# Side-chain swaps in a minibinder for a DUF2384 protein

The target is a DUF2384 domain-containing protein from Rhizobiaceae.

Target sequence: MRTSANMPIRQRLEVASHGQIHSYNGTTVLELTKLGFSVEELHRFVAPRRTLARRIANGEPLTIGENDGALRVARVMKLAERVFGDIGRAQKWLRKPNRGMQGIVPIDLLEAESGAVLVEQALHQIDHGIYV

Starting binder: MSREERLRRMSEFFTERPDILAEFLRYFARFLEERGEELGLESEEEEDEAYDEFFIQAKEFLERGELTREDLERDPDAAYEKFLELLEEYLASQ

Predicted starting complex, target first:
Amino acid sequence: MRTSANMPIRQRLEVASHGQIHSYNGTTVLELTKLGFSVEELHRFVAPRRTLARRIANGEPLTIGENDGALRVARVMKLAERVFGDIGRAQKWLRKPNRGMQGIVPIDLLEAESGAVLVEQALHQIDHGIYV
Amino acid sequence: MSREERLRRMSEFFTERPDILAEFLRYFARFLEERGEELGLESEEEEDEAYDEFFIQAKEFLERGELTREDLERDPDAAYEKFLELLEEYLASQ
């Protein structure tokens, strides 16, 4: 079994390069609302209020950290949407306490990459029927 | 209505309207640049409070029809000035 820490360096570089190829900017980051994230969650996961406003007003690119936050929540939500077949059901699942995560609410894990990996692992288990 | 509920309704309004959200984020950045020193905003918390009230009032003016989507689309600079006039009138009435 492979975790991100144990992946060969070539695979880790491929994951990093895909993140570097796909990036958000001040214009496109608001498309996260189409995945069901609220304005408040944009400020939570991407950038504070003033910072995001300035990015949009000046057409500035997001910083690496801001972009990593945007990509992380988008990546998890796209997986959840695929697993549940519906944005609404996926977002509902993300916001309910989860017994497999000791009662933690999955969306709260998305503030860090290590938490997002745990959420993705849970989604893959659901997708493959491991929790039946 | 509680402050928490006003914030929740504001967030829902703009979440459903990302084009209007984008425009008012541009307006807020402009507002801070033009008026931030005058307002004496010295901390991130104070700026967040100003942001929240700015957006709450934007929602109210749009829902009441005092500012319209057509205003924003026709002339964003004029719509900004109209918004500021409405905001000043609101603050004076408090």

Every structure and outcome here is a model's prediction, untested by experiment.

## Leu21 to Val and Asp52 to Glu

Q: In the starting binder, our baseline, Leu21 rests against the target's Leu30 and Val39, and Asp52 forms a salt bridge with its Arg49. With Leu21 to Val and Asp52 to Glu, is predicted binding stronger or weaker?

A: Far weaker. Glu52 keeps the bridge, but Val21 trades target Leu30 for target Val29, and the binder's Thr15 loses a backbone hydrogen bond. The shorter valine may shift the fit, though neither swap is isolated.

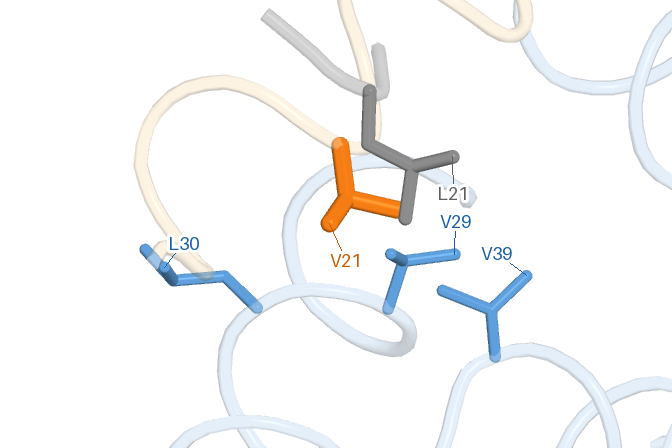
Leu21 to Val near target Val29, Leu30 and Val39, with the old side chain gray, the new one orange and target residues blue. The close-ups each come from a single predicted structure, whose polar contacts are dashed; the text goes by what most predictions agree on, which may be fewer bonds.

## Thr15 to Asn

Q: Thr15, on the binder's first helix, touches target Thr33 and Ser38 and hydrogen-bonds to the backbone of Val39. Does Thr15 to Asn affect predicted binding?

A: It seems to: binding weakens sharply. Asparagine keeps the hydrogen bond but loses target Thr33, suggesting that threonine's compact, branched shape matters too.

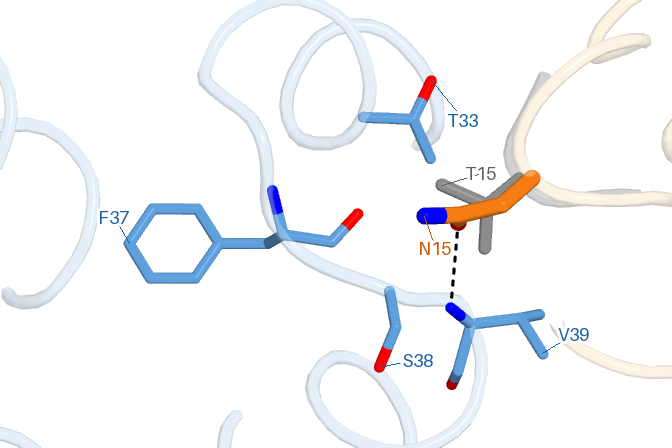
Thr15 to Asn beside target Thr33, Ser38 and Val39.

## Thr15 to Asn and Tyr51 to Gln

Q: Tyr51, on the binder's third helix, lies against target His43 and Arg49 and hydrogen-bonds to His43. True or false: combining Tyr51 to Gln with Thr15 to Asn loosens predicted binding?

A: True, by a wide margin, and the model cannot place the binder reliably. Asn15 is already costly alone, so glutamine's share is unclear.

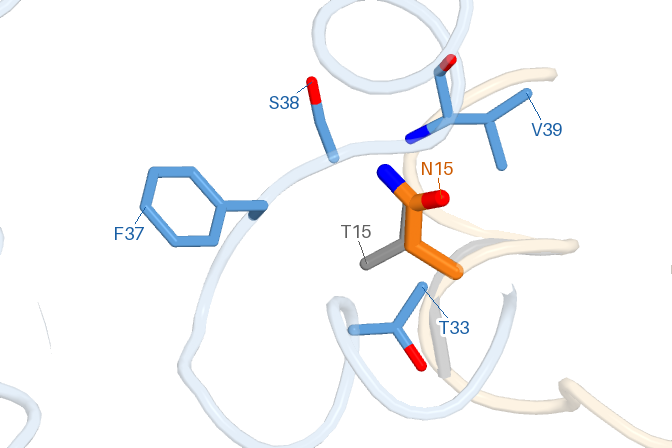
Thr15 to Asn near target Thr33, Ser38 and Val39, with the mutant overlaid on the baseline's pose.

## Ser11 to Met

Q: The binder's Ser11 only grazes target Ser38, Val39 and Glu40. Should Ser11 to Met bind less or more avidly than the baseline?

A: Much less avidly, the model predicts. Methionine does pack against Val39 and Glu40, so the contacts don't explain the loss. Perhaps this spot needs something small and polar.

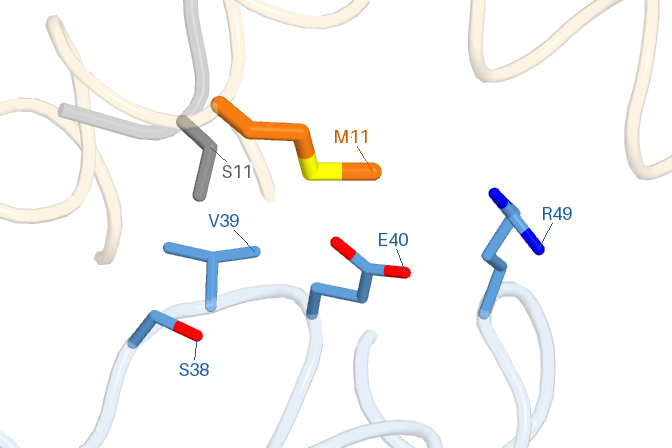
Ser11 to Met beside target Ser38, Val39 and Glu40.

## Tyr51 to Asn

Q: The binder's Tyr51 spans target His43 and Arg49. Does Tyr51 to Asn change predicted binding?

A: It appears to: binding falls steeply, and no dependable pose emerges. Asparagine can hydrogen-bond, but probably lacks the reach and flat surface to serve both residues.

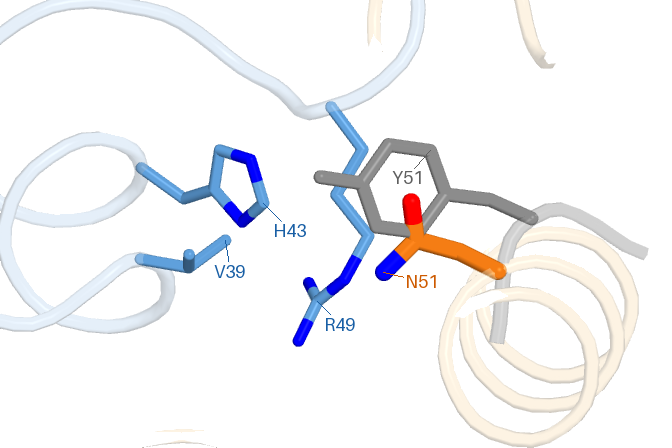
Tyr51 to Asn near target His43 and Arg49.

## Phe28 to Ile and Leu32 to Glu

Q: On the binder's second helix, Phe28 brushes target Ala53 and Leu32 leans on target Arg50. True or false: Phe28 to Ile with Leu32 to Glu is expected to bind less tightly?

A: True, much less tightly. Ile28 remains marginal and Glu32 gains a salt bridge to Arg50, but the binder's Arg26 and Ala29 lose target Ile56 and Ala53 respectively. The bridge may not repay the disturbed packing; either swap could be responsible.

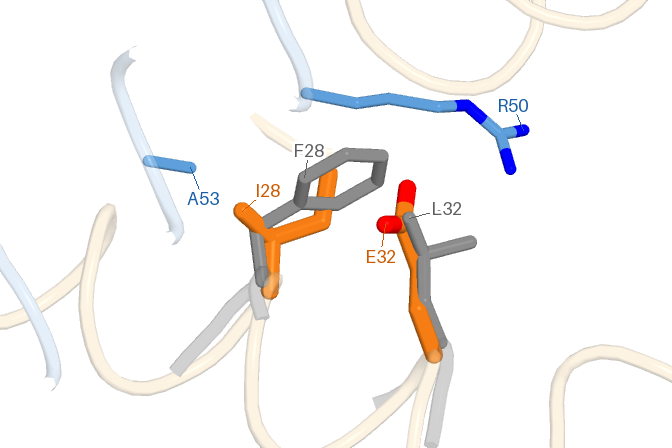
Leu32 to Glu and Phe28 to Ile near target Arg50 and Ala53.

## Thr15 to Trp

Q: The binder's Thr15 nestles against target Thr33, Ser38 and Val39. Is Thr15 to Trp predicted to bind less or more avidly?

A: Far less avidly, with no trustworthy placement on the target. The large indole ring probably cannot fit so close to the target's backbone.

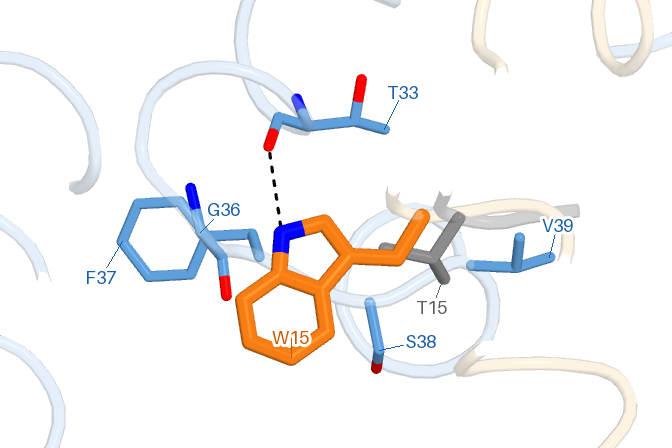
Thr15 to Trp beside target Thr33 and Gly36 through Val39.

## Leu25 to Glu and Asp52 to His

Q: The binder's Leu25 contacts target Leu30, Ala53 and Ile56, while Asp52 pairs with target Arg49. Do Leu25 to Glu and Asp52 to His alter predicted binding?

A: They seem to: it weakens greatly. Glu25 retains only Ile56. His52 replaces the salt bridge with hydrogen bonds to target Glu40 and Arg49, and the binder's Tyr51 loses its bond to His43. A charge on a hydrophobic patch is a likely cost, though both swaps may contribute.

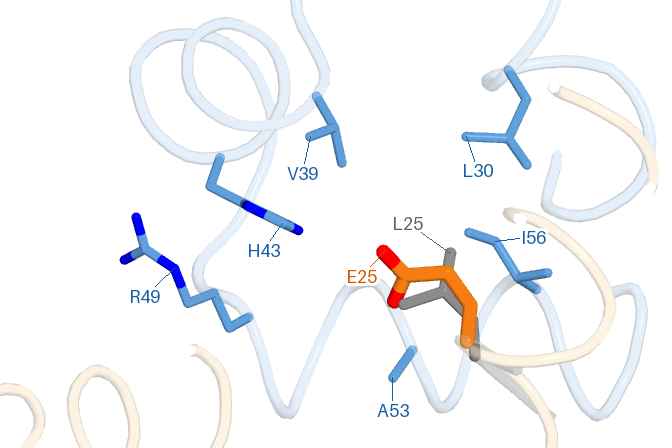
Leu25 to Glu near target Leu30, Ala53 and Ile56.

## Leu25 to Phe and Asp48 to Ile

Q: The binder's Leu25 covers that hydrophobic patch, and its Asp48 makes another salt bridge to target Arg49. True or false: Leu25 to Phe with Asp48 to Ile lowers predicted affinity?

A: True. Phe25 keeps leucine's partners and adds target His43, while Ile48 touches Arg49 but cannot pair with its charge. The missing bridge or the ring's bulk could explain the drop.

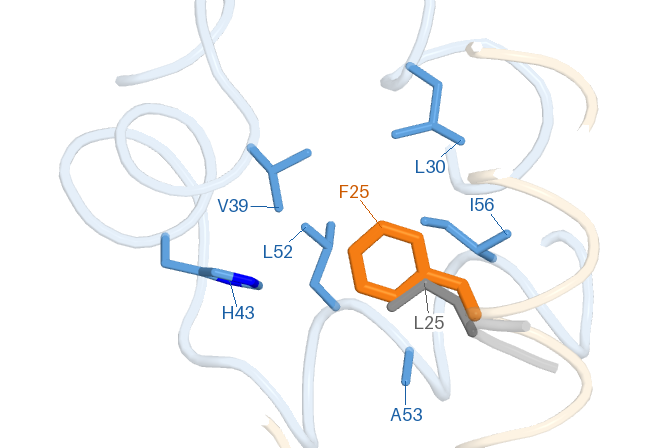
Leu25 to Phe among target Leu30, His43, Ala53 and Ile56.

## Leu25 to Thr

Q: The binder's Leu25 reaches target Leu30, Ala53 and Ile56. Would Leu25 to Thr make predicted binding stronger or weaker?

A: Much weaker, and the pose becomes uncertain. Threonine is probably too short and polar to cover these nonpolar side chains.

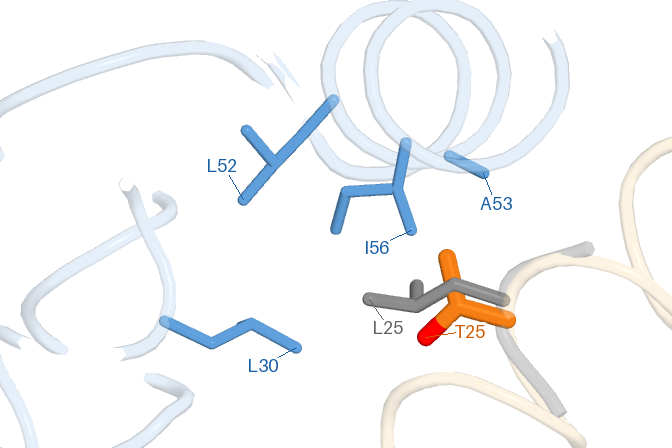
Leu25 to Thr near target Leu30, Ala53 and Ile56.

## Phe14 to Leu

Q: The binder's Phe14 scarcely meets target Val39. Does Phe14 to Leu matter for predicted binding?

A: It seems to: binding drops sharply. Leucine settles against Val39, but the binder's Thr15 loses target Ser38 and its Leu25 loses target Leu30. The ring may help hold the binder's helices in position.

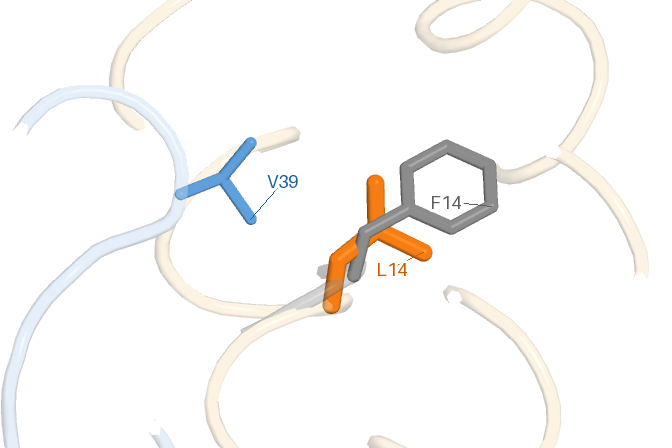
Phe14 to Leu beside target Val39.

## Ala29 to Val and Glu85 to Ala

Q: The binder's Ala29 touches target Ala53, while Glu85, on its fifth helix, has no lasting target contact. True or false: Ala29 to Val with Glu85 to Ala is predicted to bind less tightly?

A: False; it binds more tightly in the model, and both swaps enter the baseline. Val29 reaches Ala53, Arg54 and Ala57 along a target helix, while Ala85 stays out of contact. Elsewhere, the binder's Leu25, Arg26 and Tyr51 stop packing against Leu30, Ile56 and His43 respectively. Valine's broader coverage plausibly outweighs this, but its effect is not separated from Ala85's.

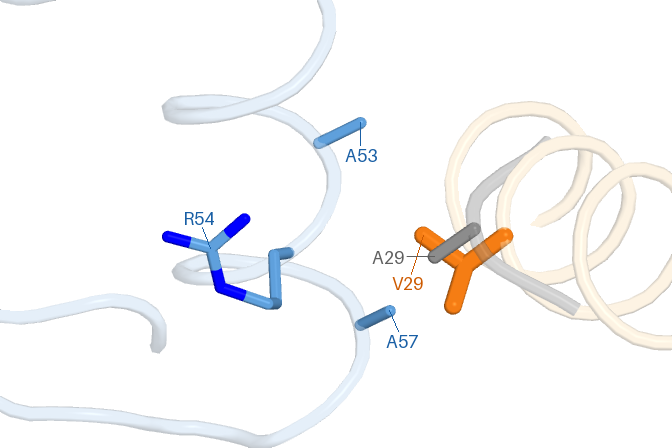
Ala29 to Val against target Ala53, Arg54 and Ala57.

## Thr15 to Val and Asp52 to Glu

Q: The binder's Thr15 hydrogen-bonds to the target's Val39 backbone, and Asp52 pairs with target Arg49. With Thr15 to Val and Asp52 to Glu, is predicted binding stronger or weaker than the new baseline's?

A: Far weaker, with no reliable pose. Valine mimics threonine's shape without its hydroxyl, so a lost hydrogen bond is plausible. However, Glu52 has now appeared in two weakened mutants and may share the blame.

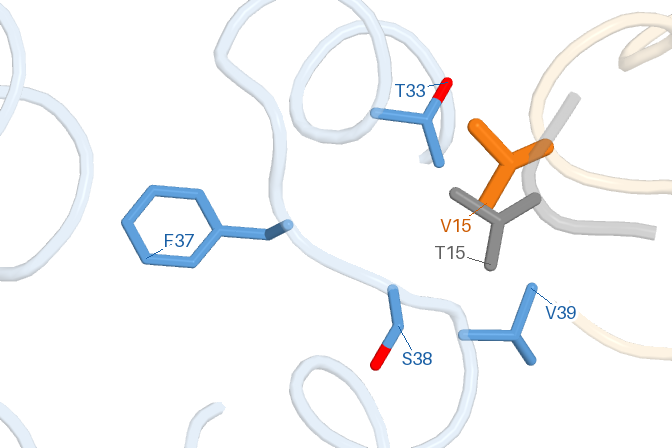
Thr15 to Val beside target Thr33, Ser38 and Val39.

## Val29 to Leu and Leu32 to Phe

Q: The binder's Val29 covers target Ala53, Arg54 and Ala57, and Leu32 meets target Arg50. Do Val29 to Leu and Leu32 to Phe affect predicted binding?

A: They appear to: it weakens. Both larger residues keep the same partners, and the binder's Tyr51 and Asp52 even gain packing. Crowding is possible, but the contacts offer no clear explanation.

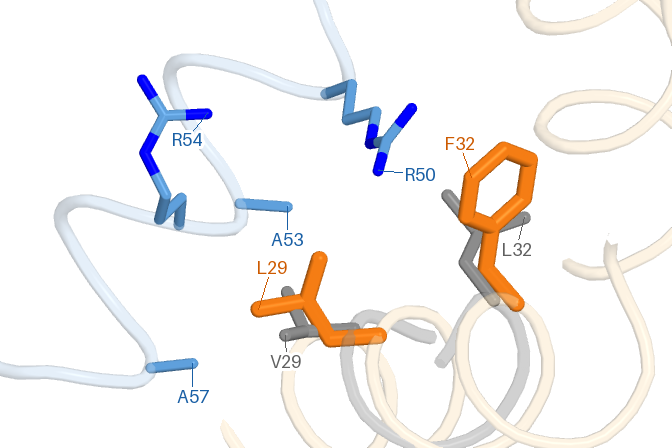
Val29 to Leu and Leu32 to Phe along target Arg50, Ala53, Arg54 and Ala57.

## Leu25 to Met

Q: The binder's Leu25 now touches target Ala53 and Ile56. True or false: Leu25 to Met loosens predicted binding?

A: False; it tightens, and Met25 joins the baseline. Its partners are unchanged, so they don't account for the gain. Methionine's flexible, unbranched chain may fit the hydrophobic surface more comfortably.

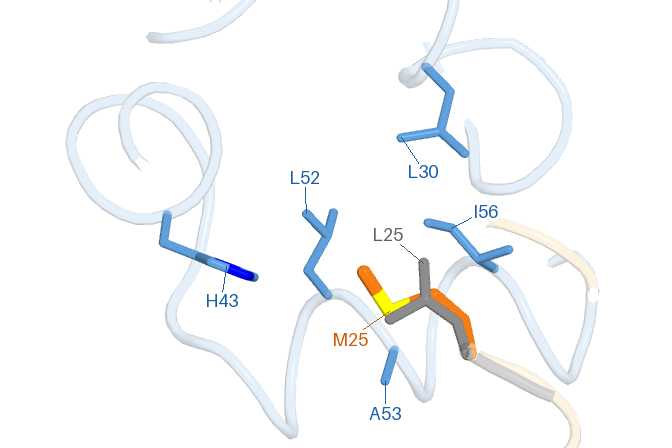
Leu25 to Met near target Ala53 and Ile56.

## Tyr51 to Trp

Q: The binder's Tyr51 hydrogen-bonds to target His43 and rests on Arg49. Is Tyr51 to Trp expected to bind less or more avidly?

A: Much less avidly. Tryptophan packs against target His43, Arg49 and Ala53 but loses the hydrogen bond. The binder's Ser11 also loses a bond it makes in the baseline, to the target's Glu40 backbone. Extra surface apparently cannot replace a well-placed hydroxyl.

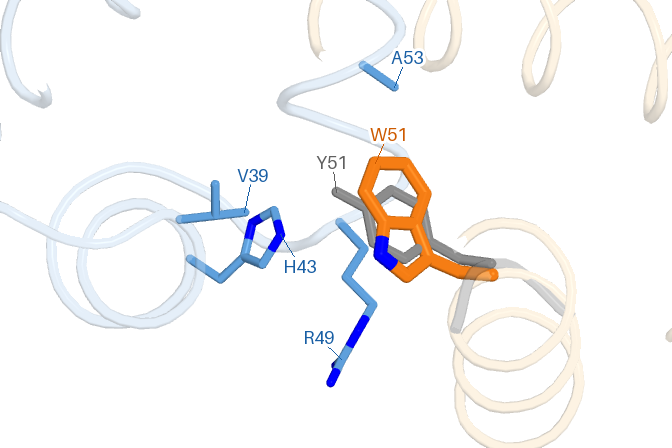
Tyr51 to Trp among target His43, Arg49 and Ala53.

## The final design

The best design carries Leu25 to Met, Ala29 to Val and Glu85 to Ala. It is predicted to bind better than the starting binder, with a confidently modelled interface.

Final binder: MSREERLRRMSEFFTERPDILAEFMRYFVRFLEERGEELGLESEEEEDEAYDEFFIQAKEFLERGELTREDLERDPDAAYEKFLALLEEYLASQ

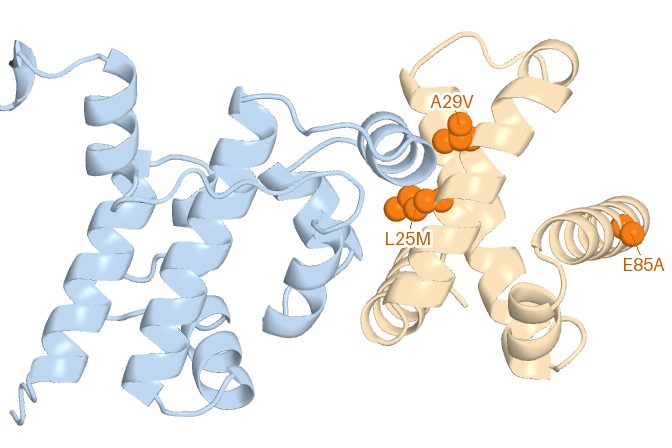
The final complex, with the target pale blue, the binder pale orange and the changed side chains as orange spheres.

## What this target wants

The predictions favor medium-sized hydrophobic side chains on the binder's second helix: Met25 against target Ala53 and Ile56, Val29 against Ala53, Arg54 and Ala57, and the original Leu21 against Leu30 and Val39.

They also favor keeping the binder's hydroxyl-bearing residues. Ser11 and Thr15 hydrogen-bond to the target's backbone at Glu40 and Val39, and Tyr51 bonds to His43. The binder's acids complement the target's arginines, with Asp48 and Asp52 on Arg49, and Glu47 on Arg50 alongside Leu32. Evidence for these acids is thinner, since none is changed alone.

The models argue against polar residues at binder position 25, extra bulk at 11, 15 or 51, asparagine at 15 or 51, and trading Phe14 for leucine. Added contacts alone are a poor guide, as several mutants gain them while predicted binding falls.